The target is a histidine kinase from Roseobacteraceae, possibly a single domain of it.

Target sequence: MTISESPSSVGSKMIDWAYVNGLRAGIGQDSFNEIVQVFFDETEDTLKRLEDAHRPIDITEELHFLQGSALNMGFVGFSAECRKSHDMSTDNADDMRHTAGLLATYAKSKTLFLSALSETGLR

Starting nanobody, numbered sequentially along the chain: QVQLQESGGGLEQAGDSLRLSCAASGLTSGLYVDGWFRQAPGKEREFVAYILWDGGRTYYTNSVKGRFTISRDNAKNTVYLQMNSLKPEDTAVYYCARNDDDNIVLLLFKADYWGQGTQVTVSS

Structure prediction before any mutation:
């Protein structure tokens, strides 16, 4: 008898849970916790700069940073939003006001991520 | 093909300073991230610090904040780790690593290139 089903895996387009669970299993819980903390710290710092960064450094580079890091944490919905914003930033810098959508998608993704980890972290 | 070479390790006393260097040869690309890691005897390798290709962003693990500084000299393709106020707990083999993208998550769990390591020993 196999107990392999995860009831929350269906329709999960914000987080790629198969990828996340594979990563955690492959590197171990302590290393996984460290990567998660670094990812949250750097993503939130970058989003704060983007929110205030209507004329600053390279918005395209910041979005590329977010997109790659998010993809490799399994934040696939947020990564896709970062990619769309990155593509738009190379065409029209004045549309930076879509940063609110990035912030909202990230916040939702983080909430889903932490809620699910709390449910599985009892092991 | 790409090589990372650490240097500058040695034996120091607690409270002393030491500067490590990591020279990269071969590959040059647009975006990348470099990091320092360390492995103490009997422990897992742990992250210490990273720096983006342009030096514009750095990050430090909590145990070294305020004591260690990562920096780079792009003309020499070299990354440095300045280690001040050394503690016996800093005793480890220190490795530099590079990921050929600015992806910090990939650096942290499977960087593209690794150096051979340099021993730092801090006696009390």
């Amino acid at each position: 008898m196999t107990i392999s089903e995860s009831p929350s895996s269906v329709g999960s387009k914000m987080i790629d849970w198969a990828y996340v669970n594979g990563l955690r299993a492959g590197i171990g819980q302590d290393s996984f916790n460290e990567i998660v903390q670094v990812f949250f710290d750097e993503t939130e710092d970058t989003l704060k700069r983007l929110e205030d960064a209507h004329r600053p450094i390279d918005i395209t580079e910041e979005l590329h940073f977010l997109q790659g890091s998010a993809l490799n944490m399994g934040f696939v919905g947020f990564s896709a939003e970062c990619r769309k914003s990155h593509d738009m930033s190379t065409d029209n810098a004045d549309d930076m006001r879509h940063t609110a959508g990035l912030l909202a998608t990230y916040a939702k993704s983080k909430t889903l991520f932490l809620s699910a980890l709390s449910e599985t972290g009892l092991r | 093909q790409v090589q990372l070479q650490e240097s500058g390790g040695g034996l120091e006393q607690a409270g002393d300073s030491l500067r490590l260097s990591c020279a990269a040869s071969g590959l040059t690309s647009g975006l990348y991230v470099d990091g320092w890691f360390r492995q103490a005897p009997g422990k897992e390798r742990e992250f210490v610090a990273y720096i983006l290709w342009d030096g514009g962003r750095t990050y430090y693990t909590n145990s070294v904040k305020g004591r260690f500084t990562i920096s780079r000299d792009n003309a020499k393709n070299t990354v440095y780790l300045q280690m001040n106020s050394l503690k016996p707990e800093d005793t480890a083999v220190y490795y530099c690593a590079r990921n050929d993208d600015d992806n910090i998550v990939l650096l942290l769990f499977k960087a593209d290139y690794w150096g051979q390591g340099t021993q730092v020993t801090v006696s009390s």

Every structure and binding outcome here is a computed prediction, with no measurement behind it.

The variant p.Ser29Pro + p.Ile104Val + p.Leu106Arg is predicted to bind more tightly than the starting nanobody and becomes the parent sequence. In CDR3, the shorter Val104 stays against target Phe65 but gives up target Glu42, while Arg106 only grazes target Asn72, on which leucine rested. Position 29, in CDR1, has no lasting contact as either residue. Nearby, binder Tyr50 gains target Val38 and binder Asp102 loses target Phe65. These shifts do not explain the gain, and no single mutation can be credited.

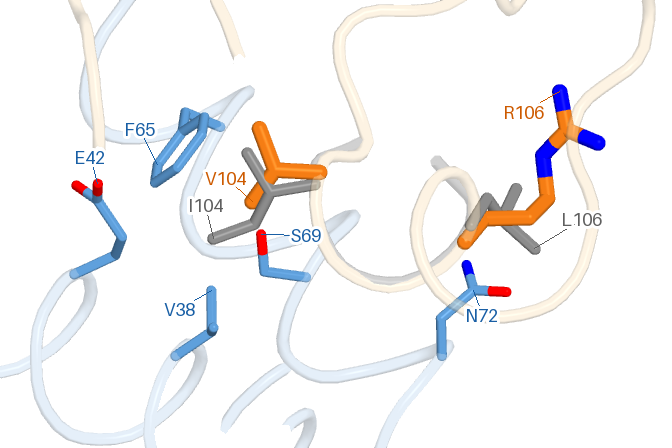
The mutations p.Ile104Val + p.Leu106Arg near target Glu42, Phe65 and Asn72, with old side chains gray, new ones orange and target residues blue. These views use one predicted model apiece and draw its polar contacts as dashes; the text goes by what most predictions agree on, which may be fewer bonds.

With p.Asp102Pro + p.Leu108Gly + p.Phe109Leu, the nanobody is predicted to bind much more weakly, so the parent sequence stands. Proline cannot make the hydrogen bond from Asp102 to target His64, and glycine removes the packing of Leu108 on target Ile35 and Val38. Leu109 keeps target Ile27 and Ile35 but loses Leu23 and Asn72. Beyond CDR3, binder Arg57 loses its salt bridge to target Glu42. Any of these losses could contribute.

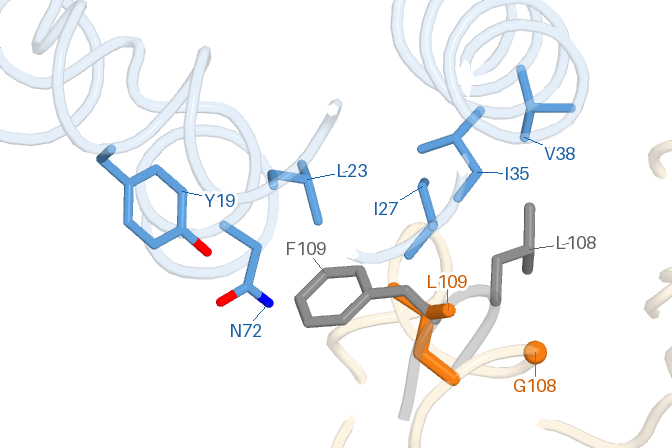
The mutations p.Leu108Gly + p.Phe109Leu beside target Leu23, Ile27, Ile35 and Val38.

The combination p.Tyr50Ala + p.Tyr59Arg + p.Arg106Leu is predicted to bind far more weakly and is discarded. No reliable binding mode emerges. In the parent sequence, both CDR2 tyrosines lie against target Val38 and Glu42, with Tyr50 hydrogen-bonded to Glu42 and Tyr59 to target Asp41. Losing their rings and hydroxyls is a likelier cause than restoring the original Leu106, although the effects are not separated.

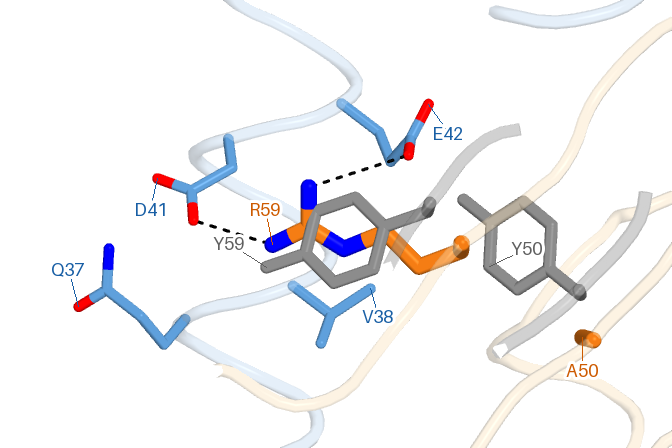
The mutations p.Tyr50Ala + p.Tyr59Arg near target Val38, Asp41 and Glu42.

On its own, p.Arg106Ala is predicted to bind more weakly, and arginine stays. Either side chain merely brushes target Asn72, though the binder's framework Phe47 loses contact with target Glu34. Arginine may offer long-range attraction to this acidic surface, but its direct contacts do not account for the difference.

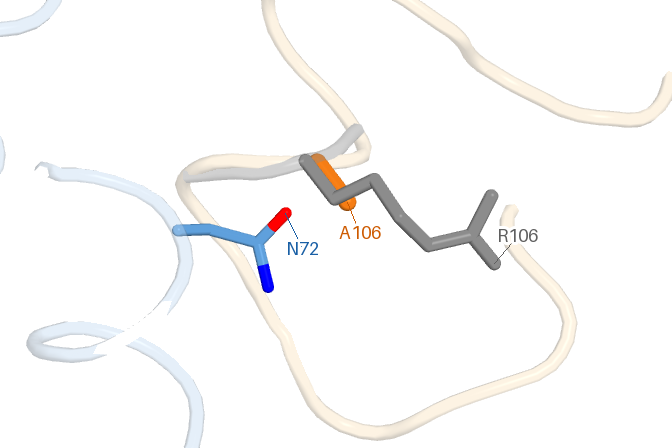
The mutation p.Arg106Ala beside target Asn72.

The variant p.Asp102Gly is predicted to bind much more weakly and is dropped. The hydrogen bond to target His64 disappears, leaving only a faint touch on target Phe65, and binder Asn103 stops packing on target Gly68. Binder Leu31 picks up His64, apparently without compensating. Glycine may both remove a polar anchor and loosen CDR3.

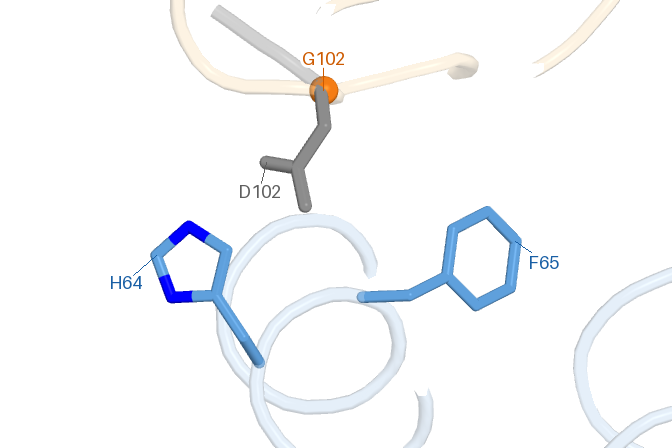
The mutation p.Asp102Gly near target His64 and Phe65.

Predicted binding is essentially unchanged by p.Lys110Leu, which is not adopted. Neither side chain at this CDR3 position has a persistent target contact, which probably explains why exchanging a charge for a hydrocarbon matters so little.

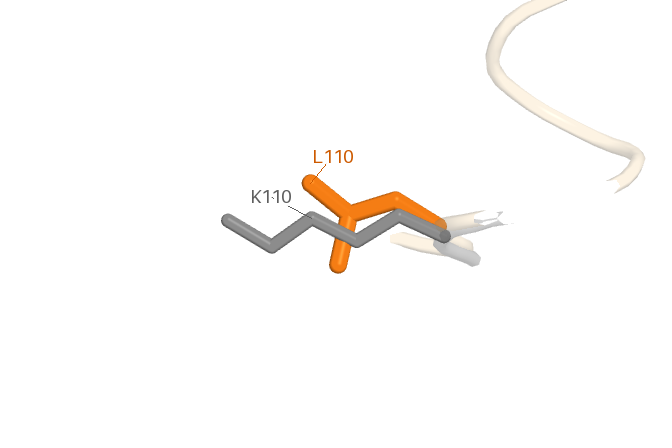
The mutation p.Lys110Leu, with no target residue near enough to be drawn.

Carrying p.Val33Ile, the nanobody is predicted to bind more tightly, and this becomes the parent sequence. Neither valine nor isoleucine at this CDR1 position engages the target. Instead, binder Phe47 trades packing on target Glu34 for a backbone hydrogen bond to it, and settles on target Val38 as binder Tyr50 leaves that residue. The extra methylene may act indirectly, by adjusting packing within the nanobody.

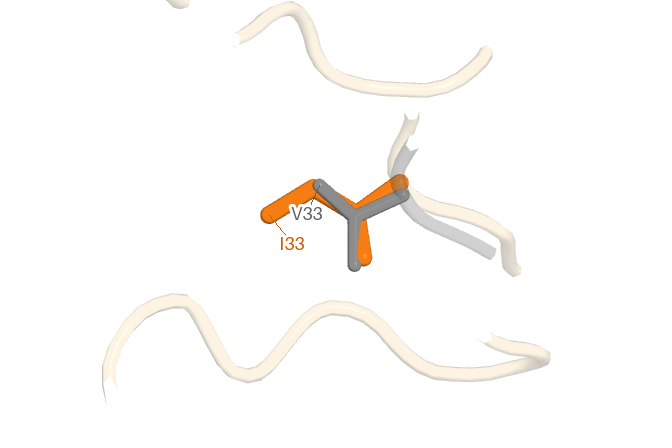
The mutation p.Val33Ile, with no target residue within drawing range.

The variant p.Asp102Asn is predicted to bind far more weakly and is set aside. Its placement on the target is too uncertain for new contacts to be read. Asparagine is nearly the size of aspartate but neutral, so the result suggests that charge matters opposite target His64, Asp102's hydrogen-bond partner.

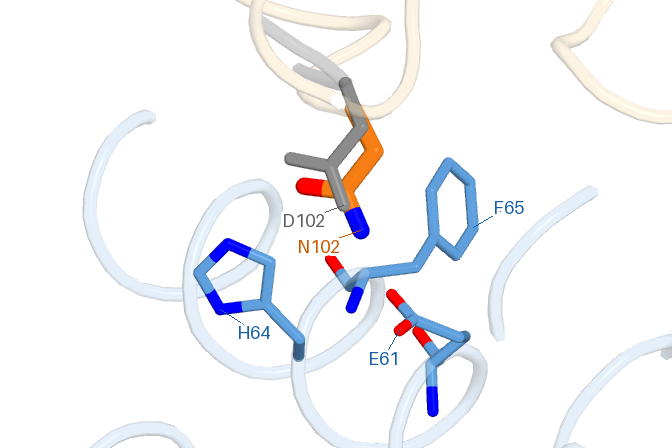
The mutation p.Asp102Asn among target Glu61, His64 and Phe65.

Together, p.Tyr50Ile + p.Trp53Tyr + p.Tyr59Met give a variant predicted to bind much more weakly, with no dependable docked structure, and the parent sequence is retained. Isoleucine and methionine are hydrophobic but cannot reproduce the tyrosines' hydrogen bonds to target Glu42 and Asp41. Trp53, also in CDR2, only skims target Glu61 beforehand. The tyrosines are again the likelier explanation, though neither is tested alone.

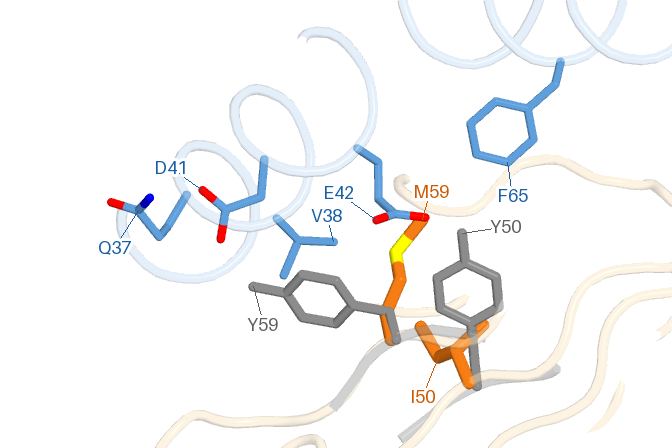
The mutations p.Tyr50Ile + p.Tyr59Met, overlaid on the parent's pose near target Val38, Asp41 and Glu42.

The variant p.Phe109Gly is predicted to bind more weakly and goes no further. Phenylalanine covers a nonpolar patch of target Leu23, Ile27 and Ile35, whereas glycine scarcely reaches the two isoleucines and misses Leu23. Binder Glu44 also comes close to the like-charged target Asp30. New packing by binder Phe47 on target Glu34 and binder Arg106 on target Asn72 seems not to make up for the uncovered patch.

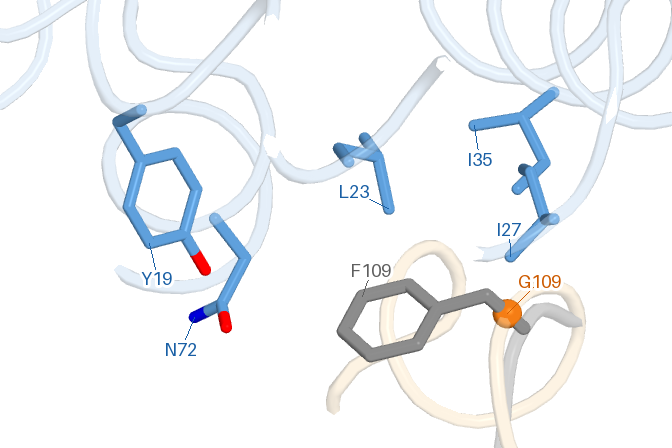
The mutation p.Phe109Gly opposite target Leu23, Ile27 and Ile35.

After p.Trp53Arg, the nanobody is predicted to bind more weakly, so tryptophan remains. Its light contact with target Glu61 is lost, and arginine forms no stable contact in return. An opposite charge nearby does not guarantee a salt bridge, and the rigid indole may also help shape CDR2.

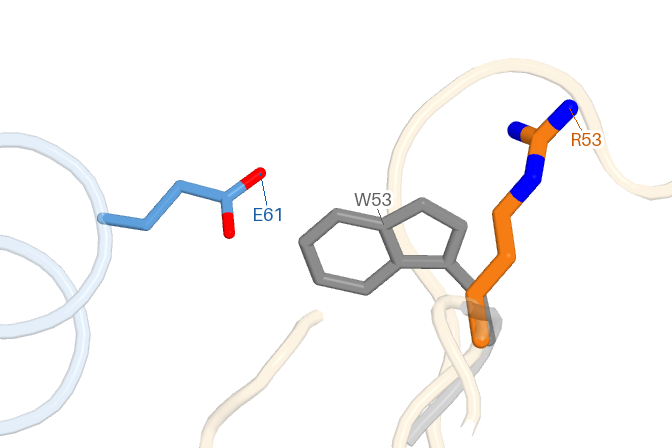
The mutation p.Trp53Arg near target Glu61.

The variant p.Leu108Asn is predicted to bind far more weakly and is rejected. No convincing complex is modelled. Leucine packs on target Ile35 and Val38, which offer no side-chain partners for an amide. Because the two residues are similar in size, hydrophobic character is probably what this site requires.

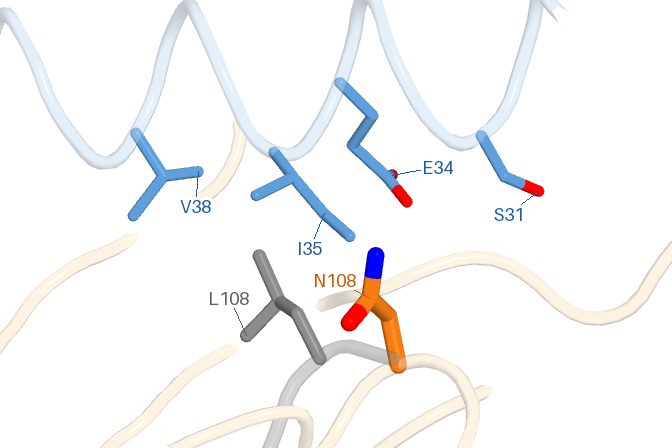
The mutation p.Leu108Asn, overlaid on the parent's pose beside target Ile35 and Val38.

With p.Arg57Gly + p.Tyr59Phe + p.Leu108Glu, the nanobody is predicted to bind much more weakly and finds no well-defined position, leaving the parent sequence in place. Glycine removes CDR2's salt bridges to target Glu42 and Glu62, along with a hydrogen bond to target Thr46 and packing on target Phe65. Phe59 lacks the hydroxyl that bonds to target Asp41, and Glu108 would bring a charge to target Ile35 and Val38. Each is a plausible cost, but their shares are unknown.

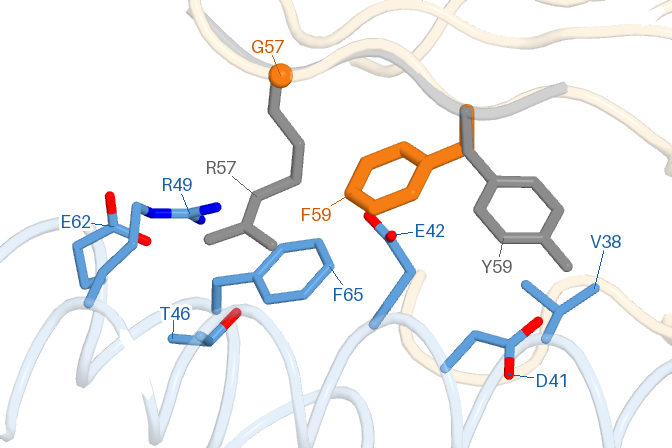
The mutations p.Arg57Gly + p.Tyr59Phe, overlaid on the parent's pose near target Asp41, Glu42, Thr46 and Glu62.

The variant p.Phe109Ile is predicted to bind more tightly and takes over as the parent sequence. Isoleucine keeps target Leu23 while releasing Ile27 and Ile35, and binder Phe47 packs on target Glu34 again. Broader contact is therefore not always better. Taken with the glycine result, this suggests that position 109 needs a nonpolar side chain reaching Leu23, and that a compact, branched one fits more comfortably than a ring.

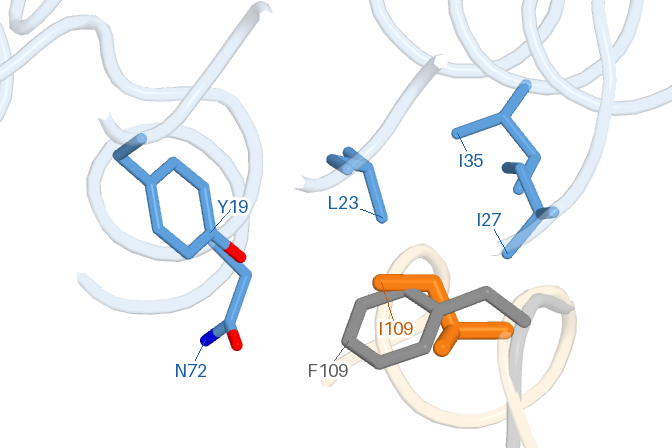
The mutation p.Phe109Ile opposite target Leu23, Ile27 and Ile35.

Introduced into this parent sequence, p.Asp102Asn is predicted to bind more weakly and is not kept. This time a complex is modelled, in which asparagine preserves the hydrogen bond to target His64, adds one to the backbone of target Glu61 and packs on target Phe65. However, binder Tyr59 stops packing on target Glu42, and binder Val105 leaves target Ile35. Hydrogen bonding to His64 thus seems insufficient without aspartate's charge.

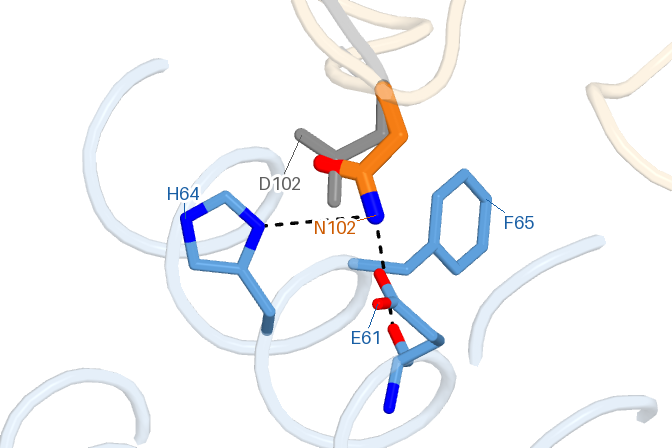
The mutation p.Asp102Asn beside target Glu61, His64 and Phe65.

The variant p.Asp102Val is predicted to bind more weakly, and aspartate is retained. Valine rests against target His64 and Phe65 but has no polar side-chain group for the histidine. Binder Trp53 gains target Glu62 and binder Asn103 gains target Asn72, yet the added packing appears a poor exchange for the carboxylate.

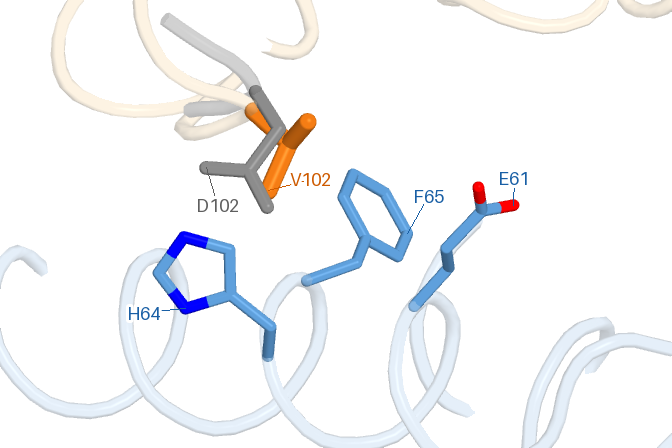
The mutation p.Asp102Val against target His64 and Phe65.

With p.Leu52Ser, predicted binding stays about the same, and the parent sequence is unaltered. This CDR2 leucine has only marginal contact with target Phe65 and serine has none, so there is probably little to lose.

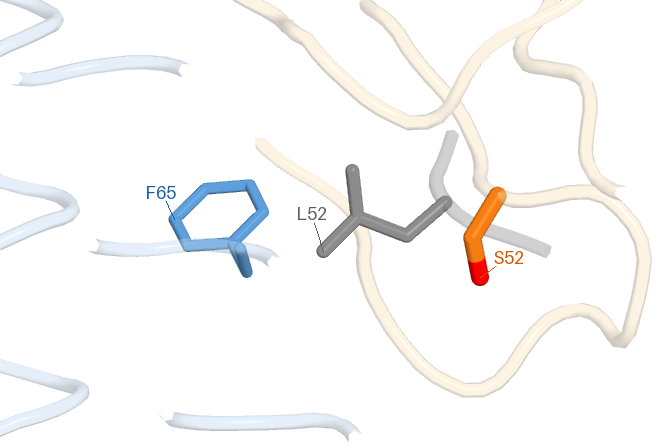
The mutation p.Leu52Ser near target Phe65.

The best design overall carries p.Ser29Pro + p.Val33Ile + p.Ile104Val + p.Leu106Arg + p.Phe109Ile. It is predicted to bind much more tightly than the starting nanobody, through a confidently modelled interface.

Final sequence: QVQLQESGGGLEQAGDSLRLSCAASGLTPGLYIDGWFRQAPGKEREFVAYILWDGGRTYYTNSVKGRFTISRDNAKNTVYLQMNSLKPEDTAVYYCARNDDDNVVRLLIKADYWGQGTQVTVSS

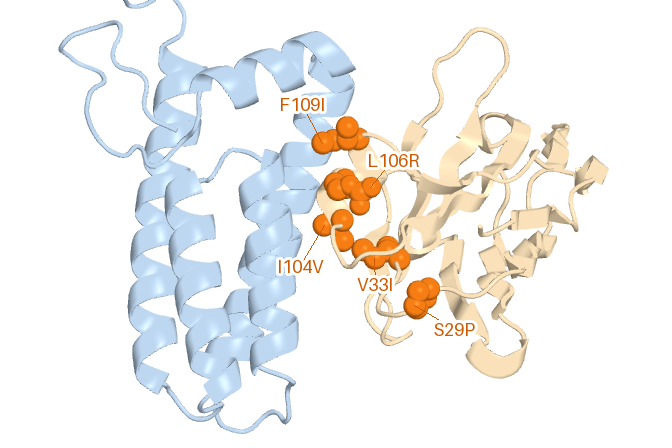
The final complex, with the target pale blue, the binder pale orange and side chains that differ from the start as orange spheres.

On this helical surface, the predictions favor a nonpolar CDR3 flanked by specific polar contacts. Binder Leu108 covers target Ile35 and Val38, and Ile109 meets target Leu23. Binder Val104 rests on target Phe65, while Val105, never varied, lies against target Ile35, Phe39, Ser69 and Asn72. Opposite target His64, aspartate at binder position 102 outperforms every replacement tried.

Toward the target's acidic residues, the predictions favor keeping binder Tyr50 and Tyr59, hydrogen-bonded to Glu42 and Asp41, and binder Arg57, paired with Glu62, although these three are changed only in combinations. Binder Trp53, which in the final design bonds to target Glu61 and packs on Phe65, is preferred to arginine, and Arg106 is preferred to alanine. Isoleucine at binder position 33 helps without touching the target, while positions 52 and 110 tolerate the substitutions tried.

The changes to avoid, according to the predictions, are neutralizing binder position 102, making 108 polar, stripping the side chain from 109 and replacing the CDR2 tyrosines together.